Target: DUF3658 domain-containing protein from *Paraburkholderia domus*, numbered sequentially: MKKDLEGNRSSARSFALTPSQQGIVDKLDEPALREIDAAILKNVSQDWRKVAMVVGLAMLELKNRVRGIPDVFYSQRVTVLAEQGSIEASGDLMQMQQCEVRLRSRQ
Starting binder, a nanobody, also numbered sequentially: EVQLVESGGGLVQAGGSLGLSCSASGLTSSIYAMGWYRQAPGKQREFVARIYSNGIINYADTVKGRFTISRDNAKNTVYLQMNSLKPEDTAVYYCSSRTRSLKEYWGQGTLVTVSS

Structure prediction before any mutation:
């Protein structure tokens, strides 16, 4: 695996949203987007945790309220939260099974 | 789709100031961030500043303390105030917007030239 084409890393954005999915997520209203972000943050702790686990738990919490939103979008929201400084990330955020996150501020 | 139009570029002497603006039109309700990048001749495009819809702002280290990004919520317009300009700030400045799905849209750019 390590060598097969050197991680063309399975191509850039191999987990990108389809055009149909892009349309759906771009039309999400602000309350739905806030619910997704909140569910993500609720499942991030002071200890390192895999993004895939955080995403899975957030999706499970919202399964009856926010439907049809793919896990790739949840991982994209994790990227946004890290860019904004709400959480810390270690590893490649586009590789949710390998990347870890934790809450940024620890006193 | 989103269209972005920059304005405010021009020639300015080192130590001077210049303000850029960028107006967004089209499907602007999907925009969650707007910002500025720049590209000097022979160099790669680099991040300058970004403002998110929740008010969070990020700056590149090379411009902190000299540049200020702001947004007029009523006009879907982002501004870049550039102070204490240096010849190294000479570049084409691009406005960018990013939608919730992380799709990026780019303006055509406005040239800023800082002469010594």
């Amino acid at each position: 695996m390590k060598k097969d084409l050197e991680g063309n890393r399975s191509s850039a954005r191999s987990f990108a949203l389809t055009p149909s999915q892009q349309g759906i997520v771009d039309k999400l209203d602000e309350p739905a987007l806030r619910e997704i972000d909140a569910a993500i943050l609720k499942n991030v702790s002071q200890d390192w945790r895999k993004v895939a686990m955080v995403v899975g738990l957030a999706m499970l919490e919202l399964k009856n309220r926010v439907r049809g939103i793919p896990d790739v979008f949840y991982s994209q929201r994790v990227t946004v939260l890290a860019e904004q400084g709400s959480i810390e990330a270690s590893g490649d955020l586009m590789q949710m099974q390998q990347c870890e996150v934790r809450l940024r501020s620890r006193q | 789709e989103v269209q972005l139009v920059e304005s405010g570029g021009g020639l300015v002497q080192a130590g001077g100031s210049l303000g850029l603006s960028c107006s967004a039109s089209g499907l602007t309700s999907s925009i969650y961030a707007m910002g500025w990048y720049r590209q000097a001749p022979g160099k790669q495009r680099e991040f300058v500043a970004r403002i998110y819809s929740n008010g969070i702002i990020n700056y590149a280290d090379t411009v902190k303390g000299r540049f200020t990004i702001s947004r007029d919520n009523a006009k879907n317009t982002v501004y870049l105030q550039m102070n204490s300009l240096k010849p190294e700030d000479t570049a084409v400045y691009y406005c960018s917007s990013r939608t919730r799905s992380l799709k990026e849209y780019w303006g055509q750019g406005t040239l800023v030239t800082v002469s010594s």
Every structure and every binding outcome described here is a computational prediction; no experimental measurement was used.

## Candidate 1: S30R + I56L

S30R + I56L is predicted to weaken binding to the target. The starting design therefore remains the running best. In it, the binder's S30, in CDR1, rests against the target's D26, and its I56, in CDR2, lies against the target's Q84. Arginine brings length and positive charge to position 30, while leucine only reshapes the hydrophobic side chain at 56. The model gives neither new residue a dependable placement, so the contacts do not explain the loss or divide it between the two replacements.

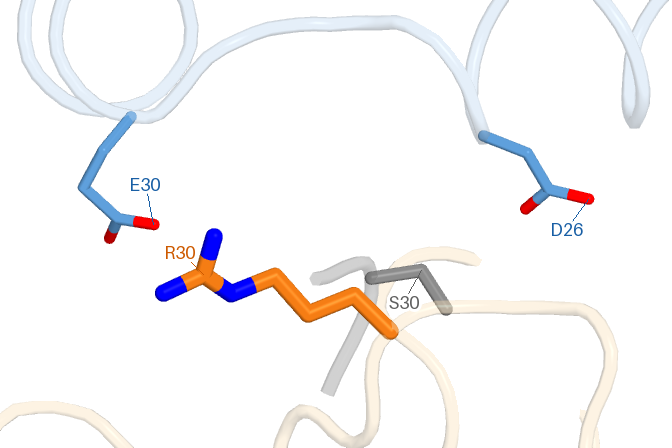
S30R in close-up near the target's D26 and E30, with the old side chain gray, the new one orange and the target's residues blue. In every panel, a dashed line is a polar contact in that particular model; the discussion ignores those that don't recur across predictions.

## Candidate 2: Y52F + R100Y

Carrying Y52F + R100Y, the binder is predicted to bind worse than the running best, which stays unchanged. Y52, in CDR2, hydrogen-bonds to the target's E83 and packs against its Q84. R100, in CDR3, makes a backbone hydrogen bond to the target's D26 and packs on its L33. Phenylalanine keeps the ring at 52 but drops the hydroxyl; tyrosine at 100 exchanges a positive charge for an aromatic ring. No reliable arrangement emerges for either, and the cause stays open.

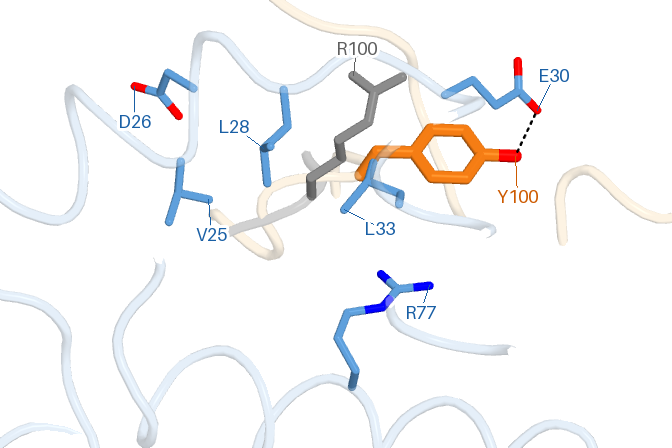
R100Y in close-up, with the target's D26, L33 and neighboring residues.

## Candidate 3: I56G + S101F

The binder bearing I56G + S101F is expected to stick to the target worse than the running best, so neither replacement is kept. I56 supplies the CDR2 packing on the target's Q84, and glycine has no side chain with which to replace it. S101, in CDR3, is busier: it packs on the target's Q22 and hydrogen-bonds to D26 through both its backbone and its side chain. Phenylalanine is far larger and cannot make the side-chain hydrogen bond. Either change could plausibly cost affinity, but the new contacts are not reliably modelled and the two effects cannot be separated.

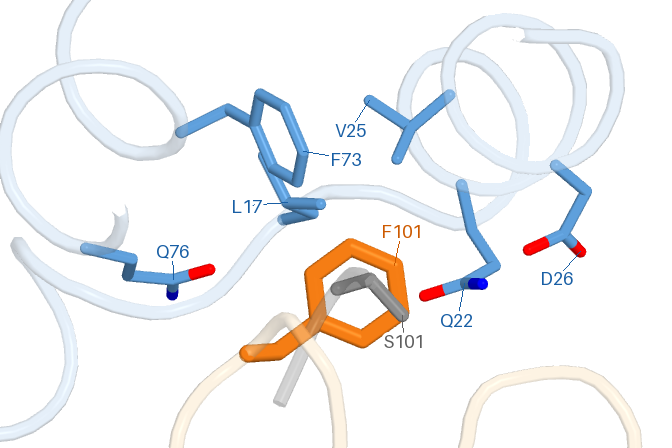
S101F in close-up, with the target's Q22, D26, F73 and Q76 among the residues shown.

## Candidate 4: Y32F + S101H

Taken together, Y32F + S101H appears, by prediction, to disfavor binding, and the starting design is retained. Y32, in CDR1, packs on the target's V80; phenylalanine preserves the aromatic ring and loses only the hydroxyl. S101 again gives up its small side chain, this time for histidine, which is bulkier though still polar. The greater size at 101 may be hard to fit beside the target's Q22 and D26, but that is an inference: the modelled position of each new residue is too uncertain to show it.

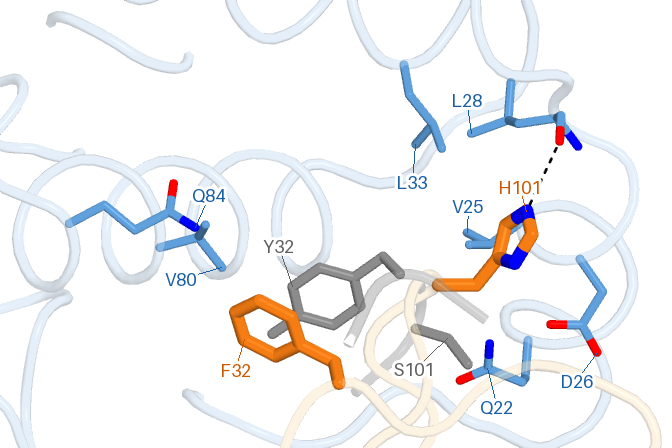
Y32F and S101H in close-up, with the target's V80, Q22 and D26 among the residues shown.

## Candidate 5: N58R + S101Y

N58R + S101Y is predicted to weaken binding to the target, leaving the running best as it was. N58, in CDR2, makes only slight contact with the target's E83. Arginine's positive charge might be expected to suit that acidic neighbor, yet the pair still loses. At 101, tyrosine replaces the compact serine that serves the target's Q22 and D26. Its bulk is one possible reason for the loss, but with no trustworthy placement for either residue, the share of each remains unknown.

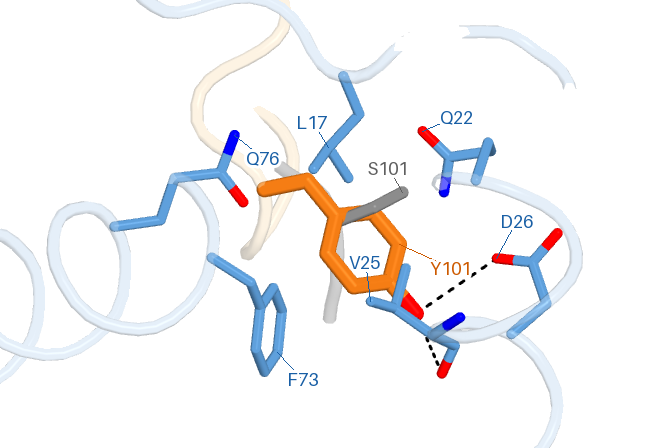
S101Y in close-up, with the target's Q22, D26 and F73 among the residues shown.

## Candidate 6: Y32F

Carrying Y32F alone, the binder is predicted to bind better than the running best. The replacement is carried forward, and the design with F32 becomes the new running best. Position 32 packs on the target's V80 before and after. The tyrosine hydroxyl had no listed partner on the target, so losing it probably costs little, while the nonpolar ring still suits valine. This same replacement appeared earlier beside S101H in a losing pair; its gain here suggests that S101H, or the combination, caused that loss.

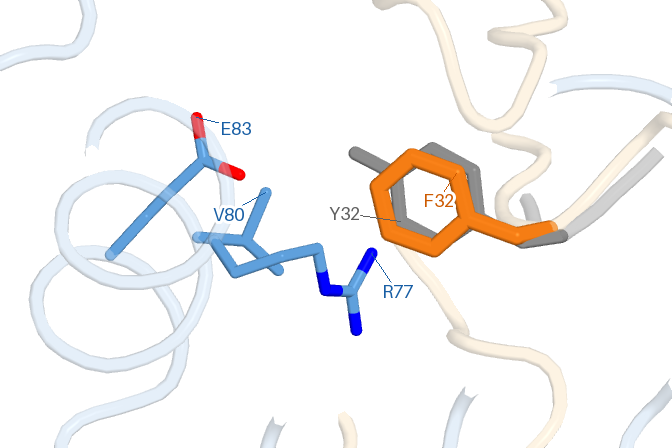
Y32F in close-up, with the target's R77, V80 and E83.

## Candidate 7: F32S + Y52F

The binder bearing F32S + Y52F is predicted to stick to the target better than the running best, and both replacements are carried forward. S32 has no lasting contact with the target, so the V80 packing from CDR1 disappears. F52, in CDR2, takes up packing on V80 and keeps its contact with Q84, although the hydrogen bond from Y52 to the target's E83 is gone.

Other contacts move too. The side chain of N58 now hydrogen-bonds to the backbone of E83. R100 gives up its backbone hydrogen bond to D26 and a salt bridge with the target's E30, gaining a side-chain hydrogen bond to the backbone of V25 and packing on F73. T99 loses a hydrogen bond to D26. A nonpolar ring at 52 plausibly suits V80, but the gain belongs to the pair.

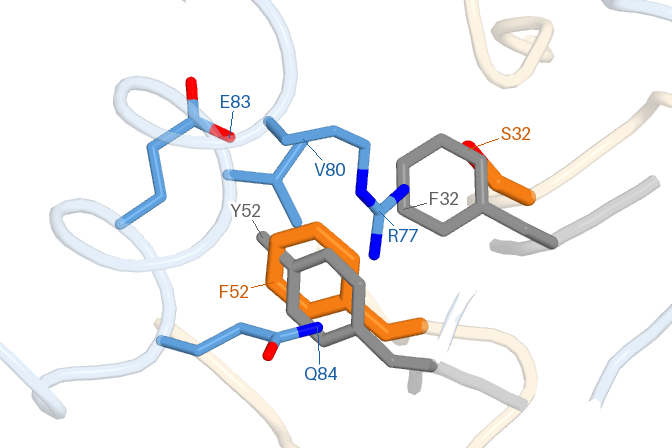
F32S and Y52F in close-up, with the target's R77, V80, E83 and Q84.

## Candidate 8: R100S

Taken on its own, R100S appears, by prediction, to disfavor binding, so R100 stays. In the running best, this CDR3 arginine uses its side chain to hydrogen-bond to the backbones of the target's V25 and L28, and it packs on V25, D26 and F73. Serine packs on L33 instead and makes a backbone hydrogen bond to R77. The modelled pose shifts as well: S101 gains packing on F73 but loses a backbone hydrogen bond to Q76. Serine's small side chain probably cannot fill the space that arginine covered.

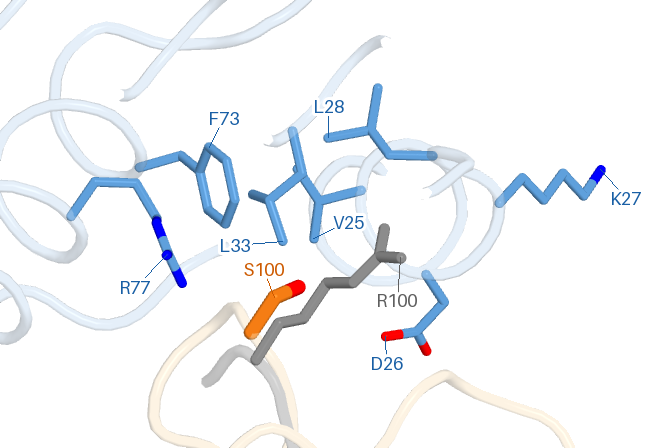
R100S in close-up, with the target's V25, L28, L33, F73 and R77 among the residues shown.

## Candidate 9: I56N + R100Y

I56N + R100Y is predicted to weaken binding to the target by a large margin, and the running best stands. At 56, asparagine is more polar than the isoleucine that packs on the target's Q84. At 100, tyrosine gives up the arginine side chain that reaches the backbones of V25 and L28, offering an aromatic ring in its place. Neither new residue can be placed with confidence, so the contacts do not reveal which replacement, if either alone, is responsible.

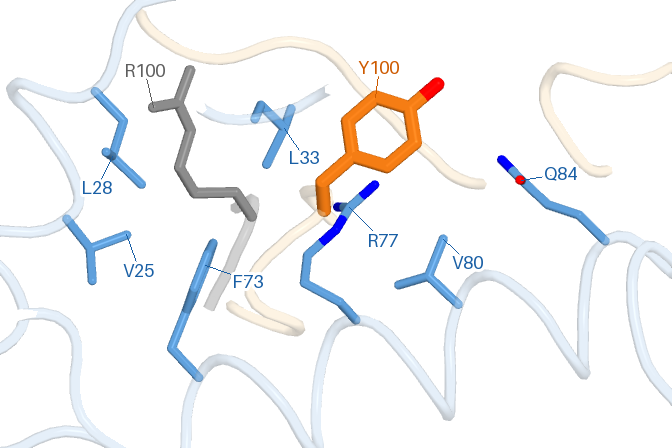
R100Y in close-up, with the target's V25, L28, L33 and F73 among the residues shown.

## Candidate 10: S32D + R100Y

Carrying S32D + R100Y, the binder is predicted to bind far better than the running best. Both replacements are carried forward. S32 had no steady partner; D32 forms a salt bridge with the target's R77, a match of opposite charges. Y100 loses arginine's side-chain hydrogen bonds but packs on the target's L28, L33 and F73, and its backbone hydrogen-bonds to D26.

Nearby, S29 now packs on D26, while S30 hydrogen-bonds to the backbone of D26 through both its own backbone and its side chain. In exchange, S101 loses hydrogen bonds to Q22 and Q76, and L102 loses packing on T79. The new charge pair and the aromatic packing plausibly both help, but the pair does not show how much each contributes. R100Y had failed in two earlier pairs, so its value may depend on its companions.

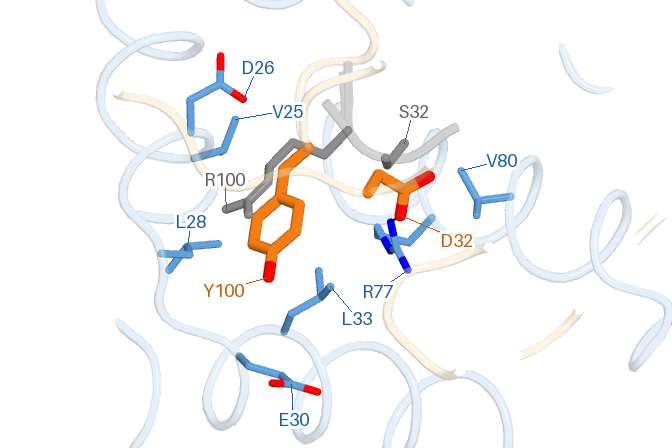
S32D and R100Y in close-up, with the target's R77, D26, L28 and L33 among the residues shown.

## Candidate 11: S30N + Y100F

The binder bearing S30N + Y100F is predicted to stick to the target worse than the running best, so S30 and Y100 remain. S30's hydrogen bonds to D26 and to the backbone of L28 vanish, and N30 makes only glancing contact with those residues. F100 still packs on L28 and L33 but loses the packing on F73 and the backbone hydrogen bond to D26. Asparagine is larger than serine and may disturb a close fit, though the two replacements cannot be told apart.

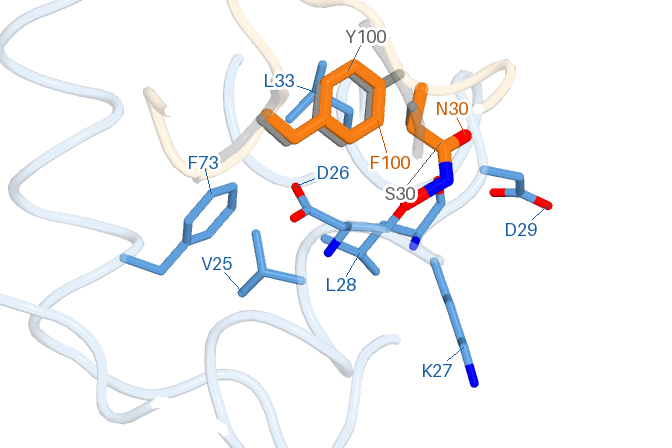
S30N and Y100F in close-up, with the target's D26, L28, L33 and F73 among the residues shown.

## Candidate 12: N54I + S101G

Taken together, N54I + S101G appears, by prediction, to disfavor binding, and neither is kept. N54, in CDR2, hydrogen-bonds to the target's Q84; isoleucine's hydrocarbon side chain cannot, and it merely grazes R34 and Q84. G101 loses serine's contacts with Q22 and D26. S30's hydrogen bonds to D26 and L28 also disappear. There are gains, including a backbone hydrogen bond from Y100 to R77 and packing of L102 on F15 and T79, but they evidently do not compensate in the prediction. Lost polar contacts are the likely reason, shared between the two sites in unknown proportion.

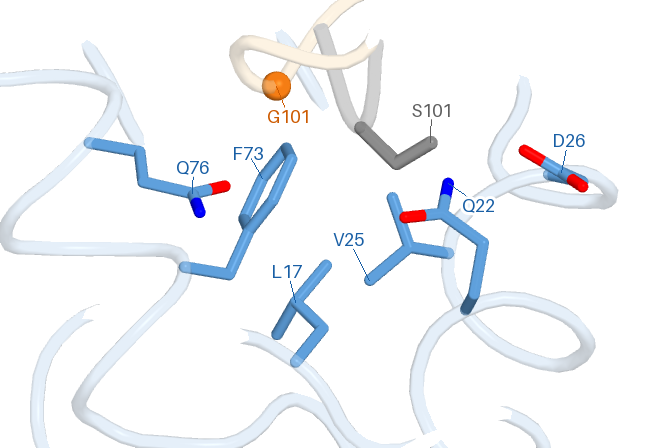
S101G in close-up, with the target's Q22, D26, F73 and Q76 among the residues shown.

## Candidate 13: R50Y + S101H

R50Y + S101H is predicted to weaken binding to the target by a large margin, and the running best is unchanged. R50, in CDR2, forms a salt bridge with the target's E83. Tyrosine carries no positive charge to replace it. Histidine again displaces the small serine at 101 that serves Q22 and D26. Losing the charge pair is a reasonable suspect, but the new contacts are not modelled reliably, and S101H may share the blame.

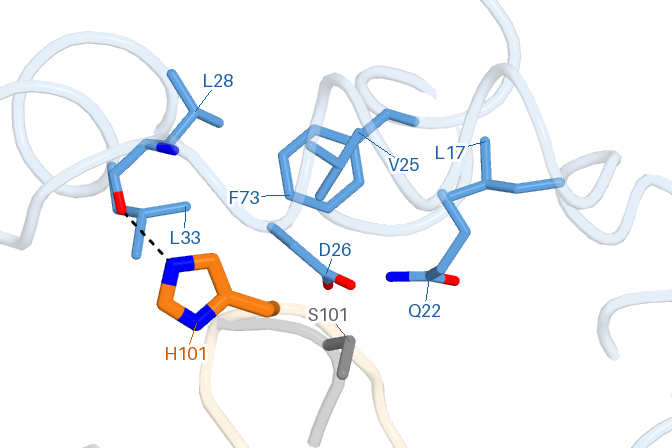
S101H in close-up, with the target's Q22, D26 and F73 among the residues shown.

## Candidate 14: R98L

Carrying R98L, the binder is predicted to bind far worse than the running best, so R98 stays. This CDR3 arginine forms a salt bridge with the target's E83. Leucine is uncharged and cannot do so. Because this is the only replacement, the large loss can be assigned to position 98, and the missing charge is the likeliest reason, even though leucine's own placement is uncertain.

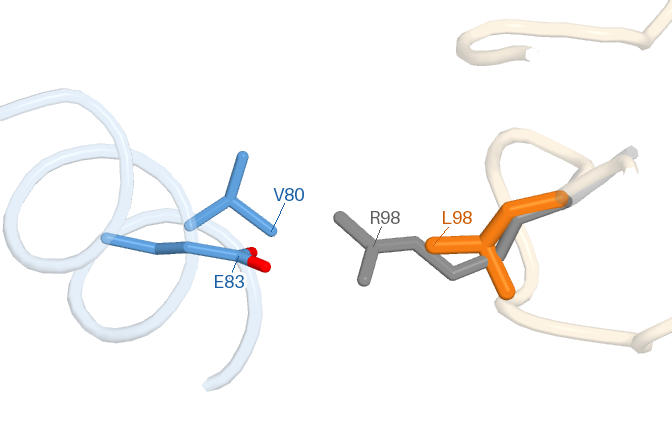
R98L in close-up, the variant laid onto the earlier design's pose, with the target's V80 and E83.

## Candidate 15: F52S + R98W

The binder bearing F52S + R98W is predicted to stick to the target far worse than the running best, and both replacements are dropped. F52 packs on the target's V80, E83 and Q84, a surface that the small, polar serine can hardly cover. Tryptophan at 98 is large and aromatic but lacks the positive charge that pairs with E83. Both losses are plausible contributors; no dependable pose is available to apportion them.

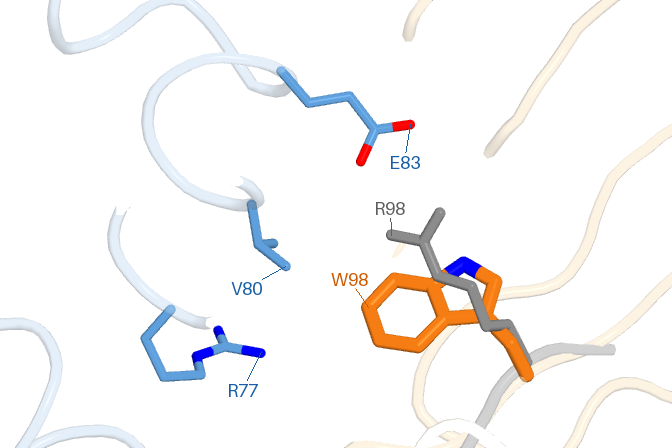
R98W in close-up, the variant laid onto the earlier design's pose, with the target's R77, V80 and E83.

## Candidate 16: S30W + F52V

Taken together, S30W + F52V appears, by prediction, to disfavor binding strongly, and the running best is kept. At 30, a very large side chain replaces the small serine that hydrogen-bonds to the target's D26 and L28. At 52, valine remains nonpolar but lacks the ring that spreads over V80, E83 and Q84. Size is a plausible problem at both sites, too much at one and too little at the other, but the new residues have no reliable placement.

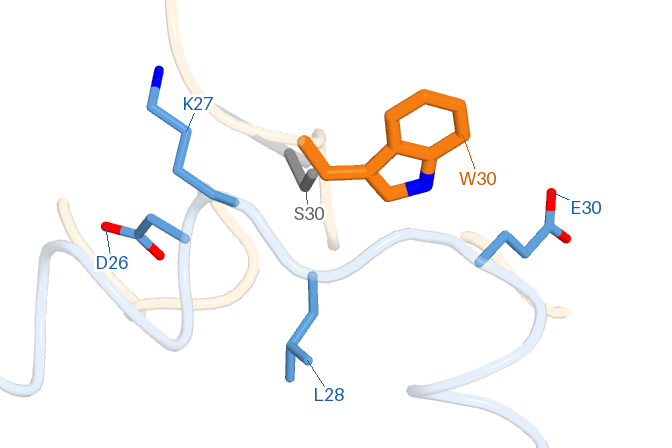
S30W in close-up, the variant laid onto the earlier design's pose, with the target's D26, L28 and E30 among the residues shown.

## The best design and what this target wants

The overall best is the design reached with S32D + R100Y. It differs from the start by Y32D, Y52F and R100Y, and is predicted to bind far better, through a confidently modelled interface.
Final binder: EVQLVESGGGLVQAGGSLGLSCSASGLTSSIDAMGWYRQAPGKQREFVARIFSNGIINYADTVKGRFTISRDNAKNTVYLQMNSLKPEDTAVYYCSSRTYSLKEYWGQGTLVTVSS

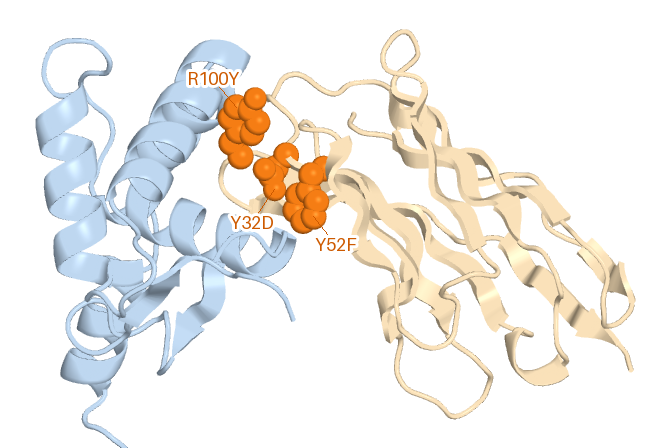
The whole final complex, with the target pale blue, the binder pale orange and the side chains that differ from the start shown as orange spheres.

The predictions favor matching charge first. The target's E83 wants positive partners, supplied by the binder's R50 and R98. The evidence is firmest at 98, where leucine alone brings a large loss; R50 was replaced only alongside S101H. The target's R77 offers the opposite opportunity, which D32 takes, although that gain came together with R100Y.

Next comes nonpolar, aromatic surface. F52 suits V80 and Q84, and serine or valine there appeared only in losing pairs. Y100 covers L28, L33 and F73 in the best design. Serine was worse than arginine at 100 when tested alone, while tyrosine lost in two pairs before succeeding beside D32, so its benefit seems to depend on context.

Around the target's D26, small polar residues are favored. S30 and S101 both hydrogen-bond there. Arginine, asparagine and tryptophan at 30, and phenylalanine, histidine, tyrosine and glycine at 101, all fell in losing pairs: consistent evidence, though never isolated. At the edge near Q84, keeping N54 and I56 is the cautious choice, since every replacement tried there also lost in company.

What to avoid, then, is removing the arginines that face E83, crowding the serines near D26, or shrinking the ring at 52.